# Editing an antibody Fv against a Sphingobacterium DUF4286 protein

The target is a DUF4286 domain-containing protein from Sphingobacterium: MYLYNISIIIEESQHHALFSWVQQSWIPTLPADTKLLKMVNSPHEGYTYCIQLIVNDEQQIQHFQSEHISSLQAHIAQHHSEKAFIFDSVMQYL

The starting Fv, with each chain numbered sequentially: VH: EVQLVESGAEVKKPGSSVKVSCKASGYTFSNAYMHWVRQAPGQGLEWMGGIITLPGTAYYAQKFQGRVTITADESTSTAYMELSSLRSEDTAVYYCARRSFFGDDLRDVWGQGTTVTVSS VL: QSALTQPASVSGSLGQSVTISCTGTSSNIGGFDGVSWYQQHPGKAPNLMIYESTRASGVSNRFSGSKSGNTASLTISGLQAEDEADYYCSSPAPNFTRVFGGGTKLTVL

In silico complex, binder last:
Amino acid sequence: MYLYNISIIIEESQHHALFSWVQQSWIPTLPADTKLLKMVNSPHEGYTYCIQLIVNDEQQIQHFQSEHISSLQAHIAQHHSEKAFIFDSVMQYL
Amino acid sequence: EVQLVESGAEVKKPGSSVKVSCKASGYTFSNAYMHWVRQAPGQGLEWMGGIITLPGTAYYAQKFQGRVTITADESTSTAYMELSSLRSEDTAVYYCARRSFFGDDLRDVWGQGTTVTVSS
Amino acid sequence: QSALTQPASVSGSLGQSVTISCTGTSSNIGGFDGVSWYQQHPGKAPNLMIYESTRASGVSNRFSGSKSGNTASLTISGLQAEDEADYYCSSPAPNFTRVFGGGTKLTVL
Repeated sequence: MYLYNISIIIEESQHHALFSWVQQSWIPTLPADTKLLKMVNSPHEGYTYCIQLIVNDEQQIQHFQSEHISSLQAHIAQHHSEKAFIFDSVMQYL
Repeated sequence: EVQLVESGAEVKKPGSSVKVSCKASGYTFSNAYMHWVRQAPGQGLEWMGGIITLPGTAYYAQKFQGRVTITADESTSTAYMELSSLRSEDTAVYYCARRSFFGDDLRDVWGQGTTVTVSS
Repeated sequence: QSALTQPASVSGSLGQSVTISCTGTSSNIGGFDGVSWYQQHPGKAPNLMIYESTRASGVSNRFSGSKSGNTASLTISGLQAEDEADYYCSSPAPNFTRVFGGGTKLTVL
């Protein structure tokens, strides 16, 4: 059983525009059990949000990436290039 | 004062590699996209690639795919560009650059450039 | 071949206005935000002048940028001798890449 976490780091000037799109346009396309979190004490300047999903195997992660992460990354590259970034991590429950 | 300081000029033979460093000093900008741009003598600017310093993801112009490697070391605030299989047409000034957008203050910071000469 | 097309040279007299064009495709200028204009004097690193329609810090209001469809434009009004330089446009492109125009030499007569 795995926790898949995606961090979205948003430069202050881009925050309103990008986070509005994330909440209103992108989040509704995700699986219902996906969690949205705001990082309280982020080591990064600006705003950091996390999207988290619990999955049973790594194939579910690859499917989520092709279905959902690709569109998030394309949107950032198109509208927020150099001013917003994403990265992910995969953790296994012990 | 934010600065980008590049490594010194290099003279290389065809077929060798060069690694140019770019050290950020003053203030380190989070969420930075560091670019590498070159300019051959009498020619225009050519984008080679760049790196998003966290998580260290690099992107390359198709022309340089397979010959260029861009890395970053967060602990030293230094980015690196390595170009392999050098040819005479790789003779150029190599710049690192980043855009600063702290508050409402929009500007770029450019290194002074590293001259790489490829000759036999 | 540069991905963005600029005229090789443009000229104007002191006090006049000039416009430098930069034409790309829907895969760069037409489809992406972040078109930038750079000024470069001989022997110097490029200097950011315009990001989209926003002037970089310290840049004179004689410089303005705009874009329509696949074409971006840099307009310099009230030409001064120090405006004589090379000018480059740049655009984001897919997968966090960028492209440059071939550059335009501005001559002030």

Nothing here has been tested at the bench: the structures and all effects on binding are a model's predictions.

## Light-chain framework and CDR-L3

Trial 1 makes the edit light Y51V, and the variant ranks lower than the starting design. Light Y51 is a framework residue that rests against target K83. With valine there, the model cannot place the Fv with confidence. A tyrosine ring offers a broad face to a lysine's long side chain, and valine is probably too short to stand in for it.

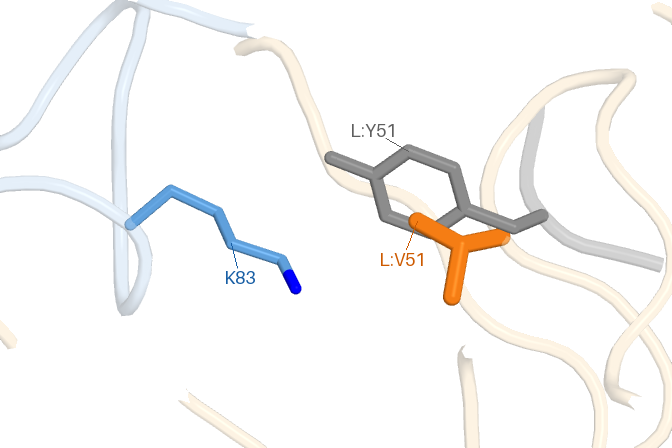
Light Y51V beside target K83, with the old side chain in gray, the new one in orange and the target in blue. Each close-up shows one of several predicted models, with close polar atoms joined by dashes; the description keeps to bonds found in a majority of the models.

In trial 2, light F96M lowers the predicted affinity. Light F96, in CDR-L3, lies against target Q73 and the helical residues I76 and A77, whereas the methionine variant has no reliable pose. Methionine is also hydrophobic, so that property alone seems insufficient here. A flexible chain may fit this surface less well than a rigid ring.

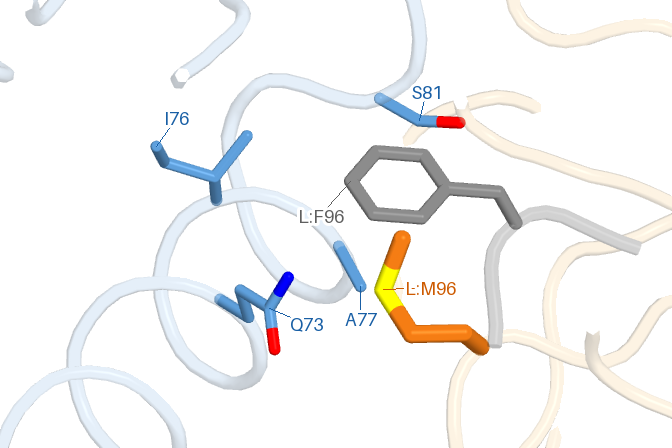
Light F96M with target Q73, I76, A77 and S81.

## The heavy-chain loops

Heavy Y27R, the edit in trial 3, comes out behind in the prediction. This CDR-H1 tyrosine has no steady contact with the target, and the variant's placement is uncertain, so the contacts do not explain the result. Aromatic residues at this position often support the shape of the loop, which is one possible reason.

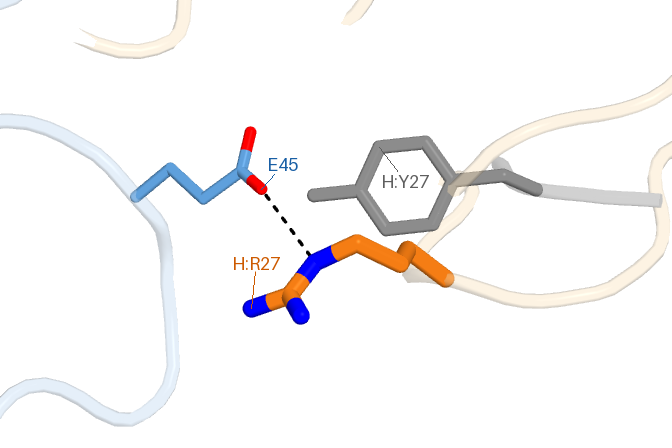
Heavy Y27R, shown with target E45.

Trial 4 introduces heavy R99L, and predicted affinity is lower than for the starting design. Heavy R99, in CDR-H3, forms a salt bridge with target E82. Leucine can offer that carboxylate neither a positive charge nor a side-chain hydrogen bond, which likely explains why the model finds no convincing complex.

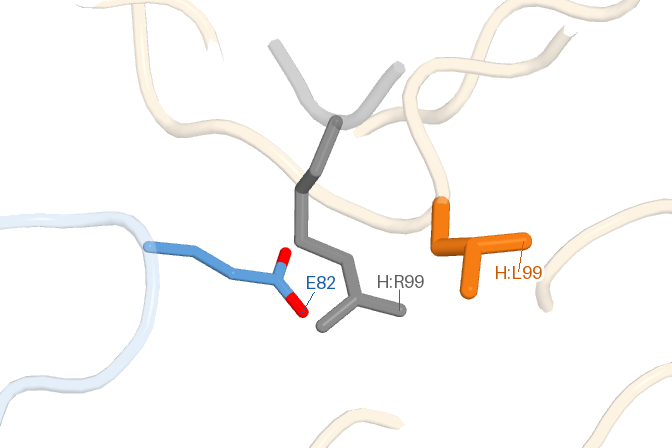
Heavy R99L near target E82, with the variant laid onto the earlier design's pose.

With heavy N31F in trial 5, the design ranks higher. The CDR-H1 asparagine touches only target F85, on a strand, while phenylalanine reaches target H44, F85 and F87. A ring plausibly suits this aromatic patch better than a small polar amide does.

The pose also shifts. Heavy F101 gains contact with target E82, heavy F102 with target I9, and light F32 with target S81. Meanwhile heavy H35 lets go of target E82, and light G31 loses its backbone hydrogen bond to target Q78. Some of the benefit may therefore come from the new seating. Heavy N31F is carried forward in the best design so far.

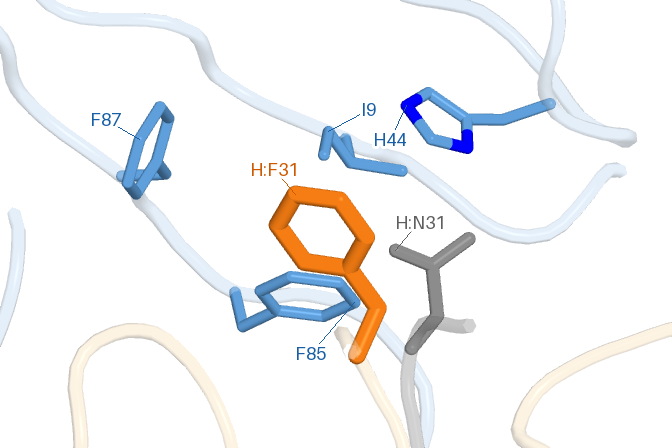
Heavy N31F among target I9, H44, F85 and F87, with the old binder laid onto the new pose.

## CDR-L3 and CDR-H3

Trial 6 adds light F96Q and comes out far ahead in the prediction. In the shifted pose, light F96 touches target I76, A77, S81 and E82 and makes a backbone hydrogen bond to S81. Glutamine preserves the interactions with target S81 and adds hydrogen bonds to the backbone of target E82 and A84. Next door, light N95 gains contact with target A77.

Glutamine's amide can both donate and accept hydrogen bonds, so it probably satisfies backbone groups that a phenyl ring can only cover. The best design so far now carries heavy N31F and light F96Q.

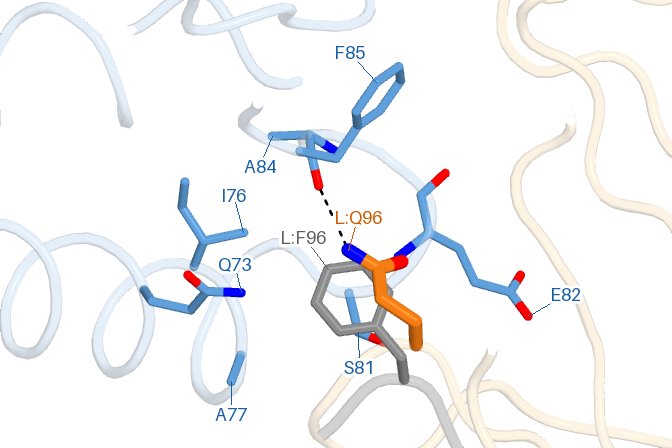
Light F96Q with target Q73, I76, A77, S81, E82, A84 and F85.

Heavy D105P, in trial 7, leaves predicted affinity about the same. Neither aspartate nor proline at this CDR-H3 position holds a steady contact with the target. Elsewhere, heavy G103 gains a backbone hydrogen bond to target E45, while light E52 loses its salt bridge with target K83. These changes may roughly cancel, and the edit is not kept.

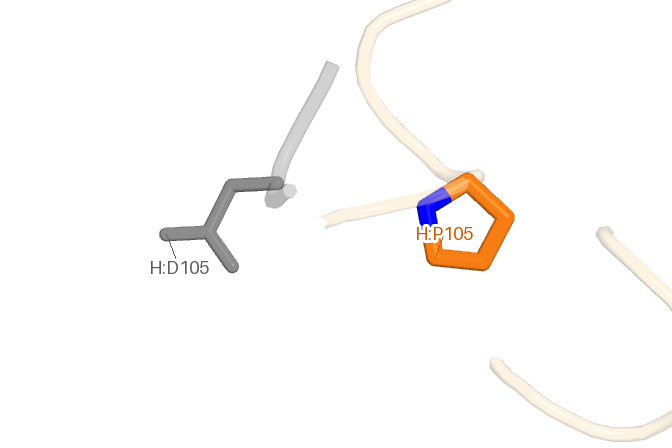
Heavy D105P, with the old binder laid onto the new pose and no target residue close enough to draw.

Trial 8 tries light Q96K, which ranks far lower than the best design so far. Glutamine's interactions with target S81, E82 and A84 disappear, and lysine finds no lasting partner. The pose shifts: among other changes, target F85 loses heavy F31 and P55 and meets heavy Y33 instead. Lysine is long and polar, but its charged tip cannot accept a hydrogen bond and is costly to bury, so it seems a poor substitute for a neutral amide.

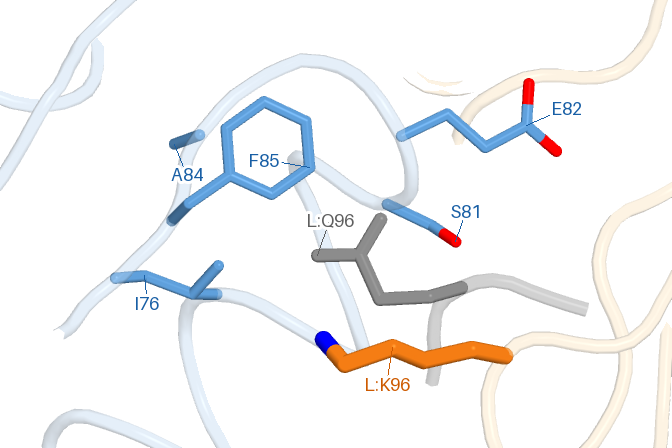
Light Q96K with target I76, S81, E82, A84 and F85.

## Around target E82 and K83

Predicted affinity is far lower with light Y51I in trial 9. In the best design so far, light Y51 hydrogen-bonds to target K83, and with isoleucine the model settles on no dependable arrangement. Like valine in trial 1, isoleucine is branched and lacks both the ring and the hydroxyl. Either feature could matter, and these edits do not separate them.

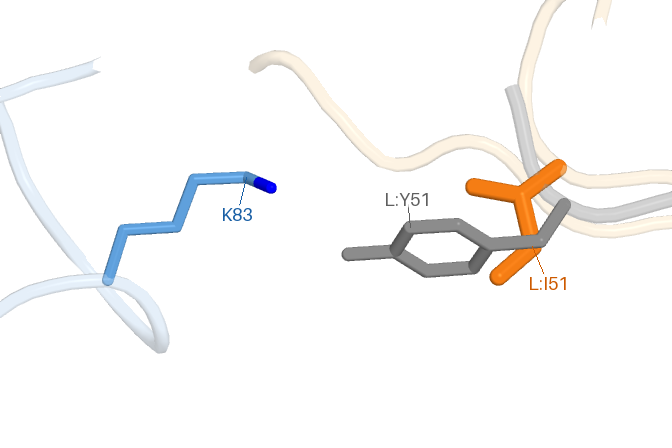
Light Y51I near target K83, with the variant laid onto the earlier design's pose.

In trial 10, heavy F101M comes out about level in the prediction. This CDR-H3 phenylalanine spreads across target I9, E11 and E82 through F85, of which methionine keeps only I9 and F85. Heavy F102 picks up target I10, K83 and F85, although heavy F31 loses target I9 and F85 and heavy P55 also leaves F85. The neighbouring ring may be compensating, which would explain how a residue can give up so much contact at no clear cost. Heavy F101 stays.

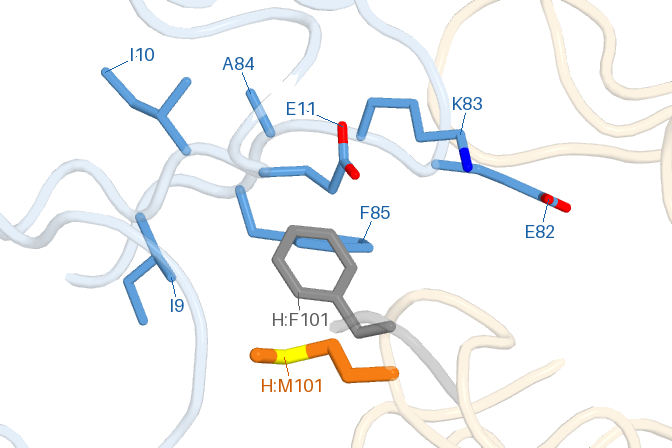
Heavy F101M with target I9 through E11 and E82 through F85.

Light E52W, the edit in trial 11, falls far behind in the prediction. The CDR-L2 glutamate forms a salt bridge with target K83, whereas tryptophan leans on target H79 and H80. The pose shifts, restoring hydrogen bonds from heavy H35 and light G31 but parting heavy P55 from target F85, heavy F102 from target G46 and light F32 from target H79. Trial 7 loses the same salt bridge with little net effect, so the bulk of tryptophan may well contribute to the drop.

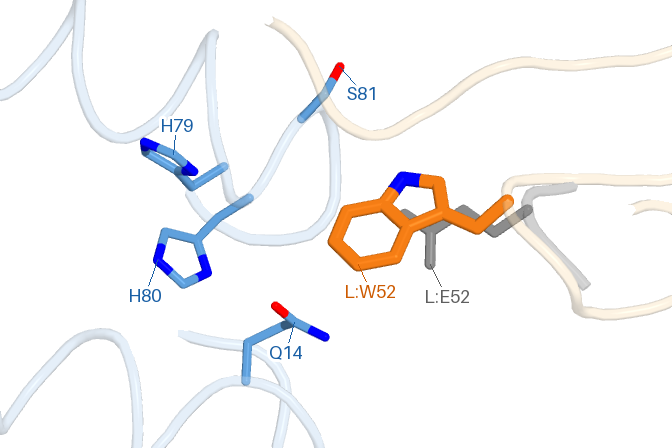
Light E52W with target Q14, H79, H80 and S81, the old binder laid onto the new pose.

Trial 12 makes light R98Y, and the design ranks far lower. Light R98, in CDR-L3, lies against target E82 and forms a salt bridge with it. The tyrosine variant cannot be placed reliably. Taken with trial 4, this suggests that the carboxylate favors an arginine from each chain, and that a neutral hydroxyl does not replace the charge.

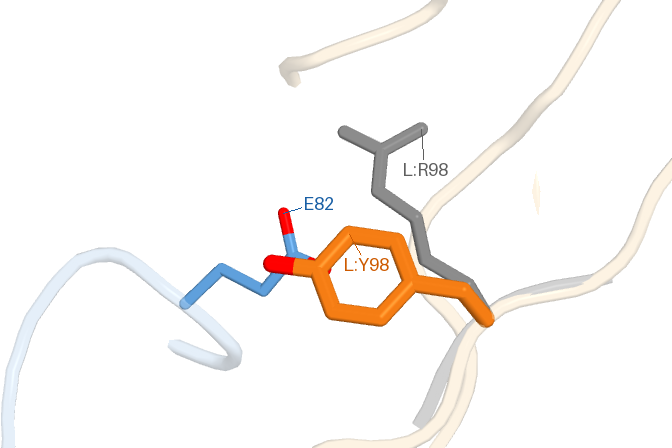
Light R98Y near target E82, with the variant laid onto the earlier design's pose.

## Around target S81

With light Q96G in trial 13, predicted affinity is far lower. Glycine removes the side chain that reaches the backbone of target E82 and A84, and no trustworthy pose emerges. It may also loosen CDR-L3, so this edit alone cannot distinguish lost bonds from added flexibility.

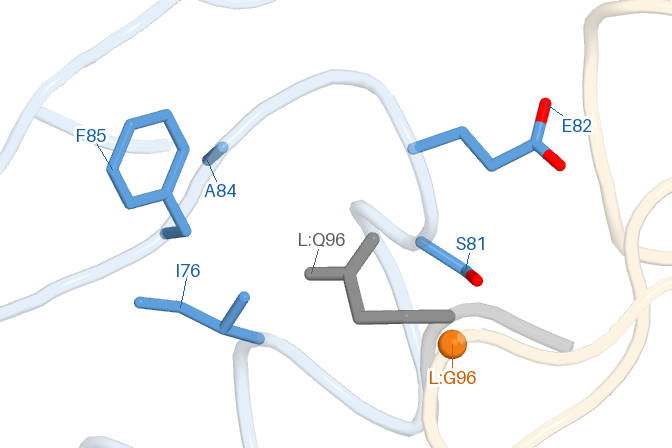
Light Q96G with target I76, S81, E82, A84 and F85, the variant laid onto the earlier design's pose.

In trial 14, light Q96L comes out far behind in the prediction. Leucine is close to glutamine in size, but its side chain cannot hydrogen-bond to target E82 or A84, and the modelled complex is again uncertain. Filling the space is apparently not enough. The amide is the likeliest source of glutamine's advantage, since phenylalanine, methionine, lysine, glycine and leucine all lack it.

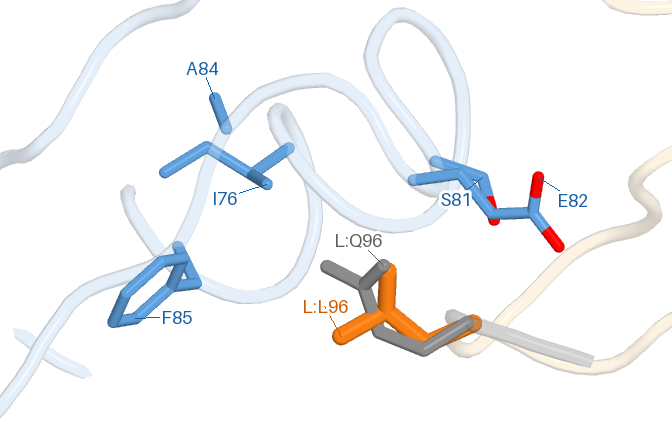
Light Q96L laid onto the earlier design's pose, with target I76, S81, E82, A84 and F85.

Light F32H ranks lower in trial 15. The CDR-L1 phenylalanine sits against target Q78, H79 and S81. Histidine touches target H79, H80 and S81 and hydrogen-bonds to that serine, including its backbone. Light N95 also gains a backbone hydrogen bond to target S81, but no longer rests on target A77. New hydrogen bonds must repay the cost of taking polar groups out of water, and here they may not make up for the lost packing along the helix.

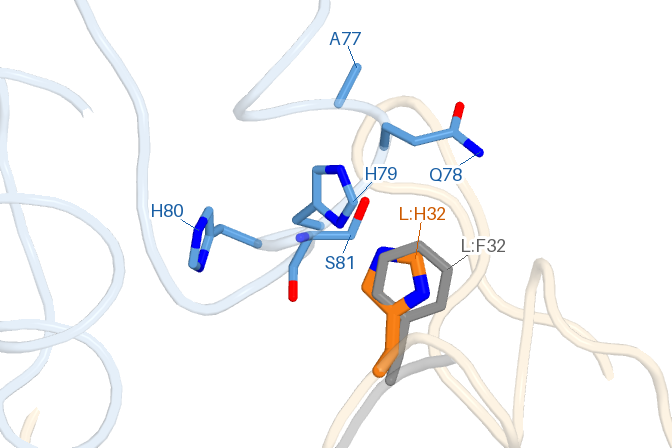
Light F32H with target A77, Q78, H79, H80 and S81.

## The target loop from H44 to G46

Trial 16 introduces heavy F102H, and predicted affinity is far lower. This CDR-H3 phenylalanine covers target I9, H44, E45 and G46, while histidine only grazes E45. Heavy P55 also loses target F85, and heavy F101 loses target E82 and A84. The smaller, more polar ring probably fills this site poorly and leaves nearby residues less well seated.

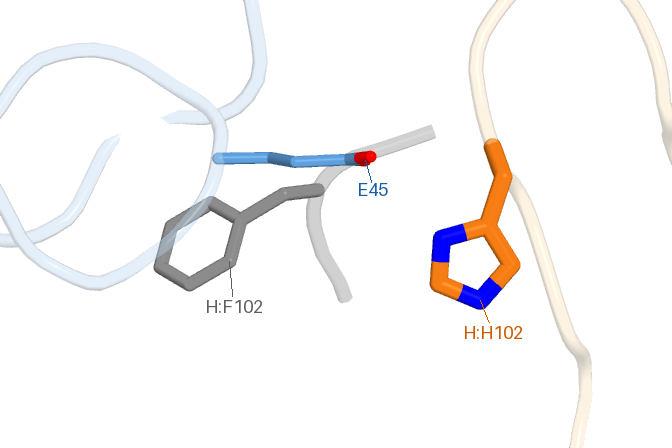
Heavy F102H near target E45, with the old binder laid onto the new pose.

## The whole interface

The best design overall carries heavy N31F and light F96Q. It ranks far higher than the starting design, and the model has moderate confidence in its interface.

Its sequence is: VH: EVQLVESGAEVKKPGSSVKVSCKASGYTFSFAYMHWVRQAPGQGLEWMGGIITLPGTAYYAQKFQGRVTITADESTSTAYMELSSLRSEDTAVYYCARRSFFGDDLRDVWGQGTTVTVSS VL: QSALTQPASVSGSLGQSVTISCTGTSSNIGGFDGVSWYQQHPGKAPNLMIYESTRASGVSNRFSGSKSGNTASLTISGLQAEDEADYYCSSPAPNQTRVFGGGTKLTVL

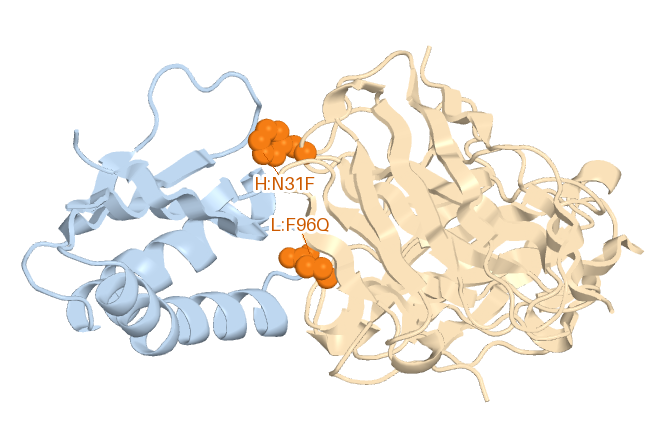
The final complex, with the target in pale blue, the binder in pale orange and the side chains that differ from the start as orange spheres.

The predictions favor a binder that meets the target stretch from S81 to A84 with specific polar partners. These are arginines at heavy 99 and light 98 for target E82, tyrosine at light 51 and glutamate at light 52 for target K83, and glutamine at light 96 for the target backbone.

Around that polar centre, they favor aromatic rings. Phenylalanines at heavy 31 and 102 together cover target I9, F85 and the H44 to G46 loop, while another at light 32 meets the end of the helix. Heavy 101 tolerates methionine and heavy 105 tolerates proline, neither with a predicted gain.

The edits to avoid, by these predictions, are those that remove the charge from either arginine, put a branched aliphatic residue at light 51 or tryptophan at light 52, or take the amide from light 96. Histidine is disfavored at light 32 and heavy 102, as is arginine at heavy 27, even though the tyrosine there has no steady contact with the target.